# Fitting a minibinder to a Campylobacter Tram-like protein

This site on the Tram-like protein from Campylobacter mixes two kinds of chemistry. A helix and the loop after it expose leucine, valine and phenylalanine side chains among charged residues and backbone polar groups. A binder has to cover the greasy patches while leaving the polar groups either water or a hydrogen-bonding partner.

Target sequence: MLDKISKLCVREGLLLQKFQTLDIASFTRSRSYGAYFGVDLKSYNVLLFMRDAKSRFVMRDAEFLLSLASDISASLGKVVKKRVLFYNSQMCSKSAKFLKENGFSLYAFV

Starting binder, 84 residues: QEEEEEEIEDLFERAFRFIARFLRLAGDGDDSDDSKTGNIEEIKGLLYFLRAFSDDNELDESQFLQLELFIFILERLLERALAQ

Predicted complex (target, then binder):
Amino acid sequence: MLDKISKLCVREGLLLQKFQTLDIASFTRSRSYGAYFGVDLKSYNVLLFMRDAKSRFVMRDAEFLLSLASDISASLGKVVKKRVLFYNSQMCSKSAKFLKENGFSLYAFV
Amino acid sequence: QEEEEEEIEDLFERAFRFIARFLRLAGDGDDSDDSKTGNIEEIKGLLYFLRAFSDDNELDESQFLQLELFIFILERLLERALAQ
């Protein structure tokens, strides 16, 4: 897990301090996501999601992920403007646009 | 607890700023390319120190996770520097 995250962080220039894993079991029964929190160099709070799932990412998934991110931010008591999704499936272009409009940066991994 | 925790946090803050120097953050950083020779030795030095620190200290789960992330990132930065 950290091996993939670190490669993507170097590739994309993302460096996080106060890095922590988030237990999302209270928000969802989905096992497709790893969730992480960190603070970047400009002191922005960042939510990072790793989706390891073979199914194509579609609009329902995008709506779910945005809701999950909002619930996590509320639980942390923090405003989180930066959101990152790492994914390894095909990605519906409408879903990608929706997420990008809502503060997500999207990065494919193999 | 408090003094040891502050010492570890100070280390992580210094490591964070050091790594940022070499990561070349797009649009947000002002880091420029520096001499490769100095960078490789500095990356090696910090990597050795963090690995030893991990072995020599009792870290809680969050501290260990942060340390592991920095180590993995430094390993990737070293690989990149040696390939250039």
């Amino acid at each position: 897990m950290l091996d993939k995250i670190s490669k993507l962080c170097v590739r994309e220039g993302l460096l996080l301090q106060k890095f922590q894993t988030l237990d999302i079991a209270s928000f969802t029964r989905s096992r497709s996501y790893g969730a992480y929190f960190g603070v970047d160099l400009k002191s922005y709070n960042v939510l990072l999601f790793m989706r390891d799932a073979k199914s194509r990412f579609v609009m329902r998934d995008a709506e779910f992920l945005l809701s999950l991110a909002s619930d996590i931010s509320a639980s942390l008591g923090k405003v989180v403007k930066k959101r990152v999704l790492f994914y390894n499936s095909q990605m519906c272009s409408k879903s990608a646009k929706f997420l990008k409009e809502n503060g997500f940066s999207l990065y494919a991994f193999v | 607890q408090e003094e040891e925790e502050e010492e570890i946090e100070d280390l992580f803050e210094r490591a964070f700023r050091f790594i940022a120097r070499f990561l070349r953050l797009a649009g947000d950083g002002d880091d420029s390319d520096d001499s490769k020779t100095g960078n490789i030795e500095e990356i090696k030095g910090l990597l050795y120190f963090l690995r030893a620190f991990s072995d020599d200290n009792e870290l809680d789960e969050s501290q260990f996770l942060q340390l592991e992330l920095f180590i993995f990132i430094l390993e990737r930065l070293l690989e990149r520097a040696l390939a250039q």

All structures and binding outcomes here are computed, not measured. Each step mutates the best design so far. Target residues are identified as such, and all others belong to the binder.

## Step 1: L23I+L65I

Leu23, in helix 1, rests against target Val10 and Leu15. Leu65, in helix 3, meets target Leu2, Phe19 and Gln20. The variant is predicted to perform about on par with the starting design, which is kept.

The binder shifts, placing Ile23 against target Leu15 and Leu41, and Ile65 against target Leu2, Ile5 and Phe19. Glu61 gains a hydrogen bond to target Thr21, while Leu69 leaves target Phe19. Gains and losses may roughly cancel.

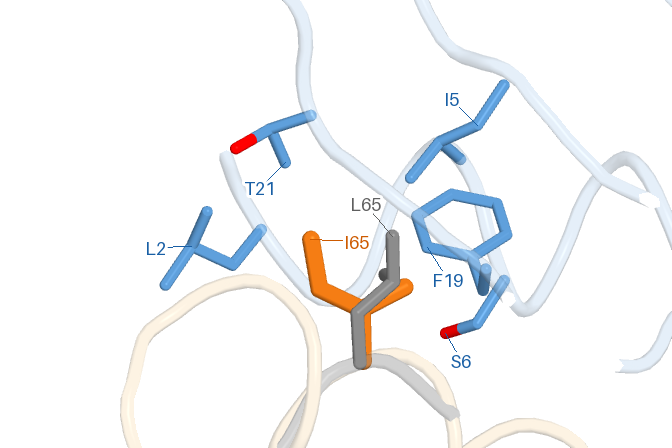
L65I near target Leu2, Ile5 and Phe19, with the old binder overlaid on the new pose, the old side chain gray, the new one orange and target residues blue. Only one of the repeated predictions is pictured each time, with dashes for its possible hydrogen bonds; some don't hold up in repeat predictions, and the text doesn't count them.

## Step 2: E13L+F70L

Glu13, in helix 1, grazes target Gln17, and Phe70, in helix 3, covers target Leu15. The pair is modelled as strongly affinity-reducing and is dropped.

No reliable bound structure emerges. Leucine may be too small to replace the ring at position 70, but the two mutations cannot be judged separately.

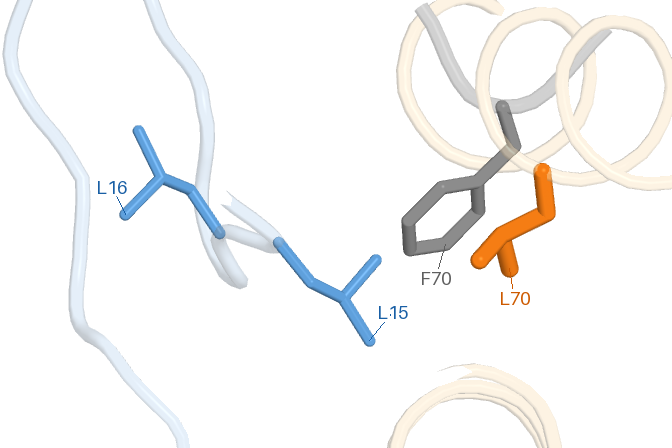
F70L beside target Leu15 and Leu16.

## Step 3: Q1S+L69N

Gln1, at the chain's start, makes no lasting target contact, while Leu69, in helix 3, leans on target Phe19. Together the mutations shift predicted binding very unfavorably and are discarded.

Ser1 stays unengaged. Asn69 still touches target Phe19 and hydrogen-bonds to the backbone of target Leu16, but Gln66 loses its own bond there and Phe70 leaves target Leu15. The new amide may compete with Gln66 while supplying less nonpolar surface.

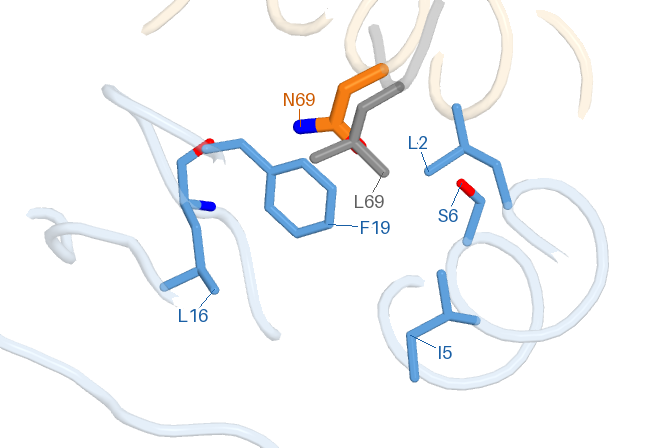
L69N with target Ser6, Leu16 and Phe19.

## Step 4: L23Q+S62P

Leu23 contacts target Val10 and Leu15, and Ser62, in helix 3, brushes target Phe19. Introduce these mutations and predicted binding declines, so the starting design stays.

Gln23 keeps contact with target Leu15 and hydrogen-bonds to the backbone of target Gly13. Pro62 remains peripheral, and Arg76 loses its salt bridge to target Asp3. Proline lacks a backbone NH and might disturb the helix, though either mutation could be responsible.

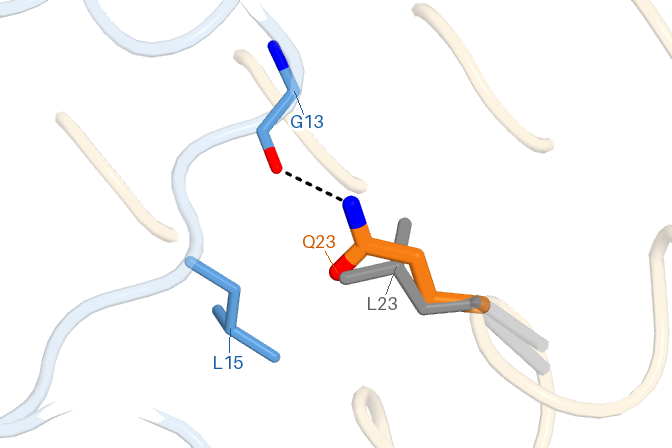
L23Q near target Gly13 and Leu15, with the old binder overlaid on the new pose.

## Step 5: A20R+L23D

Ala20, in helix 1, sits against target Leu41, a turn from where Leu23 meets target Val10 and Leu15. The variant is predicted to perform far worse than the best design so far and is set aside.

The binder moves. Arg20 retains the contact with target Leu41, which Asp23 only skims, and Phe16 loses target Leu16. Crowding at position 20 and a short carboxylate near nonpolar surface are both plausible costs.

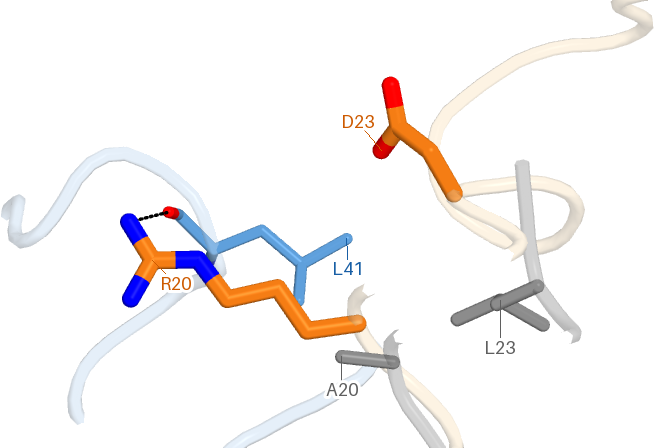
A20R+L23D beside target Leu41, with the old binder overlaid on the new pose.

## Step 6: A20G+L23K

The same residues change: Ala20, against target Leu41, and Leu23, against target Val10 and Leu15. The pair is modelled as affinity-enhancing, and the variant becomes the best design so far.

Gly20 lightly touches target Leu15 and Leu41, and Lys23 has no stable partner. Leu69 gains target Ser6 and Leu16, and Glu68 reaches target Asp3, although the Arg76 salt bridge is lost. The mutated residues' own contacts do not explain the gain; perhaps helix 3 settles more favorably.

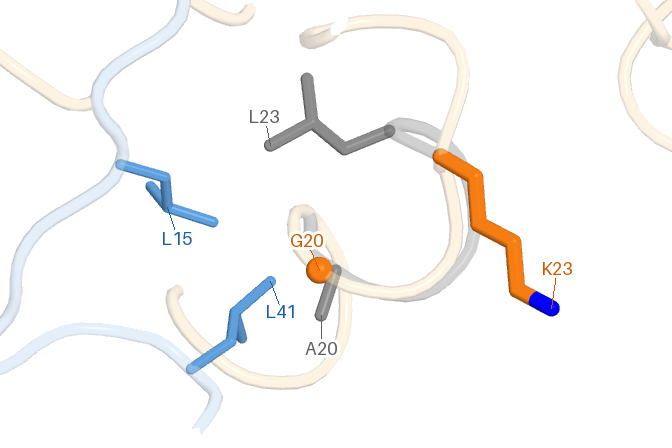
A20G+L23K near target Leu15 and Leu41, with the old binder overlaid on the new pose.

## Step 7: F16S+R76V

Phe16, in helix 1, nestles among target Leu15, Leu16, Gln17 and Leu41. Arg76, in helix 3, touches target Val10 and hydrogen-bonds to its backbone. Placed in the best design so far, these mutations shift computed binding very unfavorably and are not kept.

The variant cannot be placed with confidence. Serine probably leaves the ring's space unfilled, and valine's side chain cannot hydrogen-bond.

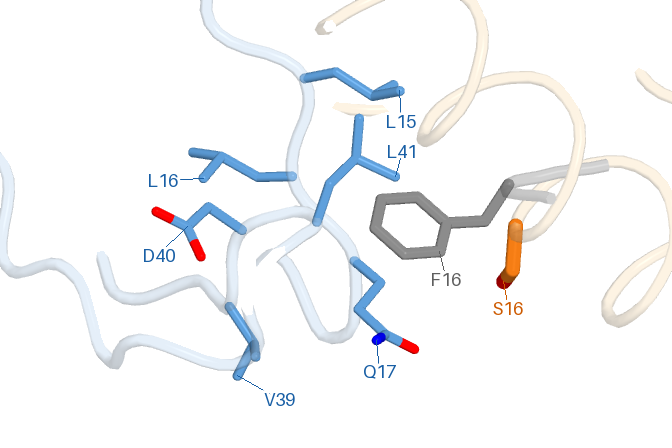
F16S overlaid on the earlier pose, with target Leu15, Leu16, Gln17 and Leu41.

## Step 8: F16S+E61A

Phe16, with the same contacts, now changes alongside Glu61, a helix 3 residue just within reach of target Leu2 and Thr21. The result is a steep decline in predicted binding, and the pair is dropped.

Again the bound arrangement is uncertain. F16S is common to this step and the last, which suggests that the ring is an anchor.

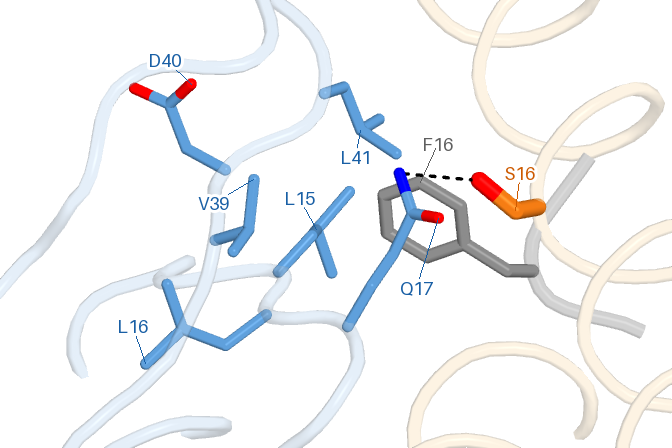
F16S among target Leu15, Leu16, Gln17 and Leu41.

## Step 9: L65M+Q66F

Leu65 meets target Leu2, Phe19 and Gln20. Its neighbor Gln66 hydrogen-bonds to the target backbone at Leu16, Lys18 and Phe19. The variant is predicted to perform far worse than the best design so far and is discarded.

No dependable complex results. Phenylalanine cannot make glutamine's hydrogen bonds, a likely cost, although Met65 may contribute.

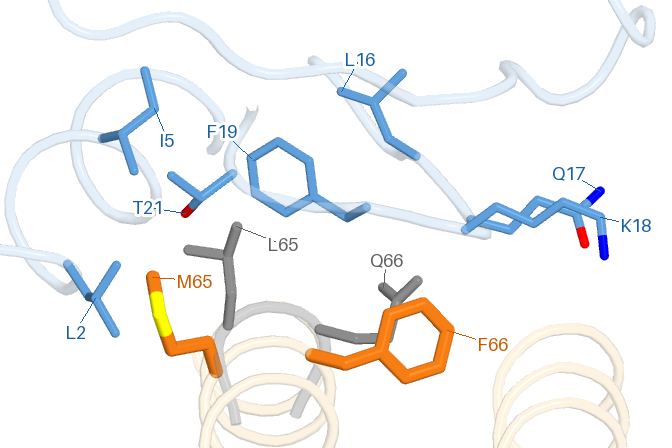
L65M+Q66F overlaid on the earlier pose, with target Leu2, Leu16, Lys18 and Phe19.

## Step 10: E61H+R76Q

Glu61 skims target Leu2 and Thr21, while Arg76 touches target Val10 and bonds to its backbone. The change is modelled as roughly affinity-neutral and is not carried forward.

His61 contacts target Leu2 and hydrogen-bonds to target Thr21, while Leu69 loses target Ser6. Gln76 reproduces arginine's interactions, suggesting that a positive charge is dispensable here.

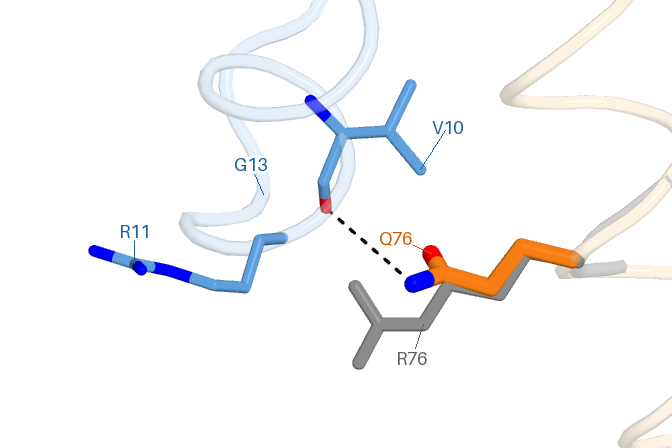
R76Q with target Val10, Arg11 and Gly13.

## Step 11: R17K+L69N

Arg17, in helix 1, grazes target Gln17, and Leu69 now lies against target Ser6, Leu16 and Phe19. The mutations shift predicted binding very unfavorably and are dropped.

There is no trustworthy pose to inspect. R17K is conservative and peripheral, so suspicion falls on the loss of nonpolar bulk at position 69.

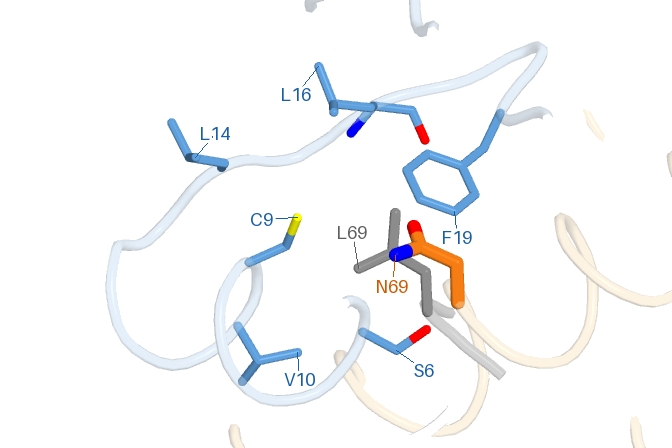
L69N among target Ser6, Val10, Leu16 and Phe19.

## Step 12: F22L+I73M

Phe22, in helix 1, has no persistent target contact. Ile73, in helix 3, touches target Val10 and Leu15. Introduce this pair and predicted binding improves, making the variant the best design so far.

Leu22 stays off the interface. Met73 keeps isoleucine's partners and reaches target Gly13, as Lys23 now does too. The longer, flexible methionine may fit the start of the target loop better, though an indirect effect of Leu22 remains possible.

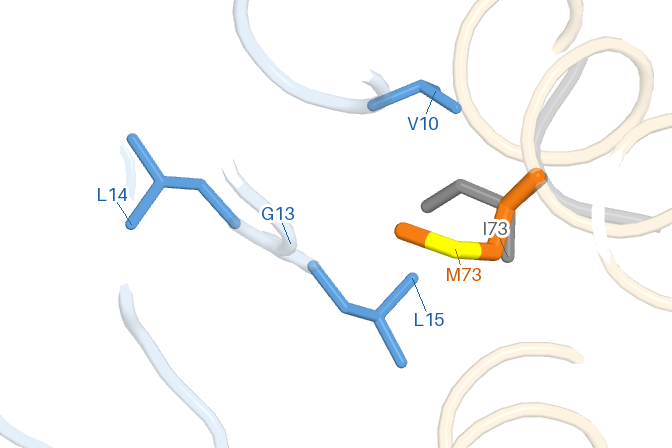
I73M with target Val10, Gly13, Leu14 and Leu15.

## Step 13: L69N+F72Y

Leu69 contacts target Ser6, Leu16 and Phe19. A turn away, Phe72 lies along the target helix at Asp3, Ser6, Lys7 and Val10. The variant is predicted to perform worse than the best design so far and is not kept.

Tyr72 preserves the ring's contacts and adds a hydrogen bond to target Asp3. Asn69 bonds to the backbone of target Leu14 and Leu16, but Gln66 loses its bonds to target Leu16 and Phe19. The two amides again appear to compete.

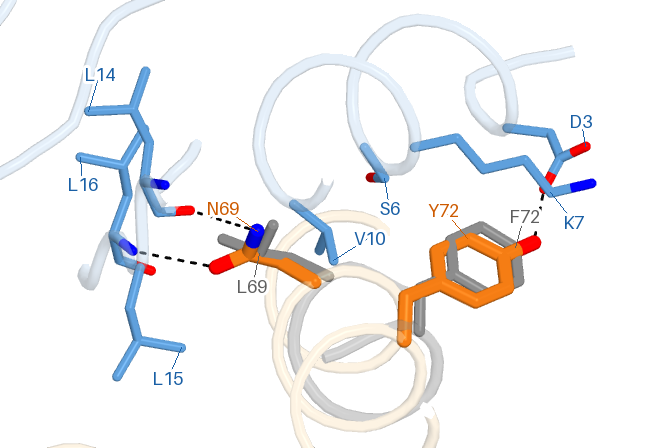
L69N+F72Y with target Asp3, Ser6, Leu14 and Leu16.

## Step 14: G20Y+F70M

Gly20 only brushes target Leu15 and Leu41, while Phe70 covers target Leu15. The pair is modelled as strongly affinity-reducing and is set aside.

Tyr20 reaches target Leu41, but Met70 makes no sustained contact. Uncovering target Leu15 may be costly, consistent with step 2, and bulk at position 20 may also hurt.

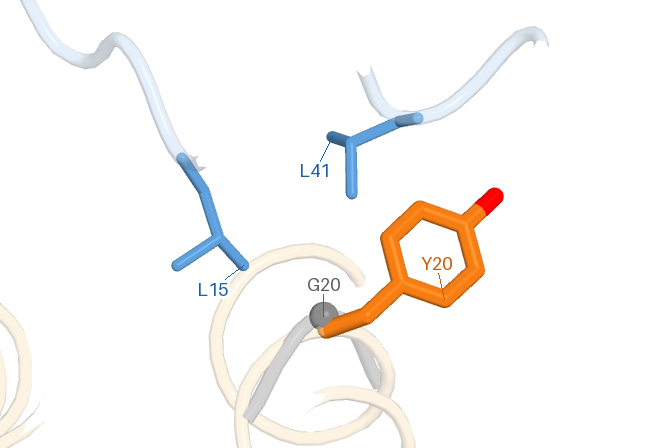
G20Y beside target Leu15 and Leu41.

## Step 15: L69N+R76K

Leu69 sits against target Ser6, Leu16 and Phe19, and Arg76 rests on target Val10. These mutations shift computed binding unfavorably and are discarded.

Asn69 still touches target Phe19 and bonds to the backbone of target Leu14 and Leu16. Lys76 adds a backbone bond to target Val10. The new hydrogen bonds apparently do not repay the loss of leucine's packing.

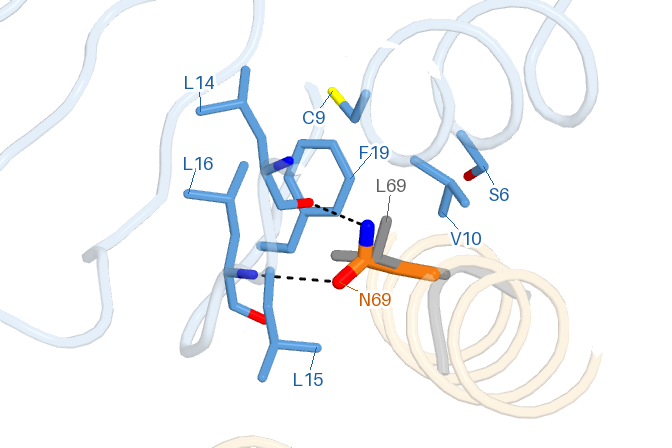
L69N with target Ser6, Leu14, Leu16 and Phe19.

## Step 16: F72Y+R76K

Phe72 spans target Asp3, Ser6, Lys7 and Val10, the last shared with Arg76. Introduce both mutations and predicted binding shows no clear shift, so the best design so far stands.

Tyr72 keeps all of those partners except target Asp3. Lys76 touches target Val10 and bonds to the backbone of target Val10 and Arg11. Since these mutations are tolerated together, L69N is the likely liability in steps 13 and 15.

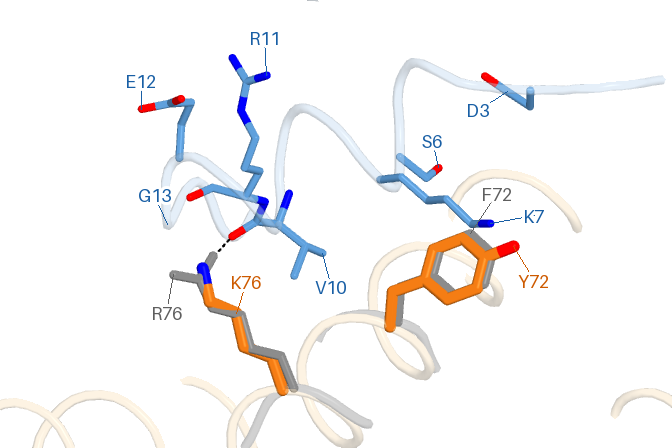
F72Y+R76K with target Ser6, Lys7, Val10 and Arg11.

## The final design

The overall best carries A20G+F22L+L23K+I73M, from steps 6 and 12, and is predicted to bind far better than the start.

Final sequence: QEEEEEEIEDLFERAFRFIGRLKRLAGDGDDSDDSKTGNIEEIKGLLYFLRAFSDDNELDESQFLQLELFIFMLERLLERALAQ

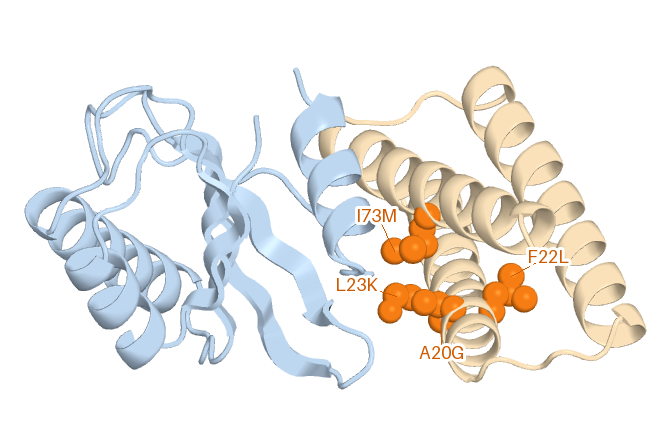
The final complex, with the target pale blue, the binder pale orange and side chains that differ from the start as orange spheres.

## What this target wants

The predictions favor nonpolar cover around one well-placed polar side chain. In the confidently modelled final interface, Phe16 sits between target Leu15 and Leu41, while Ile19 and Phe70 also cover target Leu15. Leu65 and Leu69 meet target Phe19, and Gln66 hydrogen-bonds to the target backbone at Leu16, Lys18 and Phe19. Along the target helix, position 72 accepts phenylalanine or tyrosine, and position 76 accepts arginine, glutamine or lysine.

Gly20 with Lys23, and Leu22 with Met73, are favored as pairs, so individual credit is uncertain. Met73 spans target Val10, Gly13 and Leu15, and Lys23 ends up bonded to the backbone of target Gly13.

The predictions disfavor variants that remove the rings at 16 or 70, replace Gln66 with phenylalanine, put bulk at 20, or put asparagine at 69. On this surface, a new hydrogen bond seems a poor trade if it costs nonpolar packing or displaces an existing bond.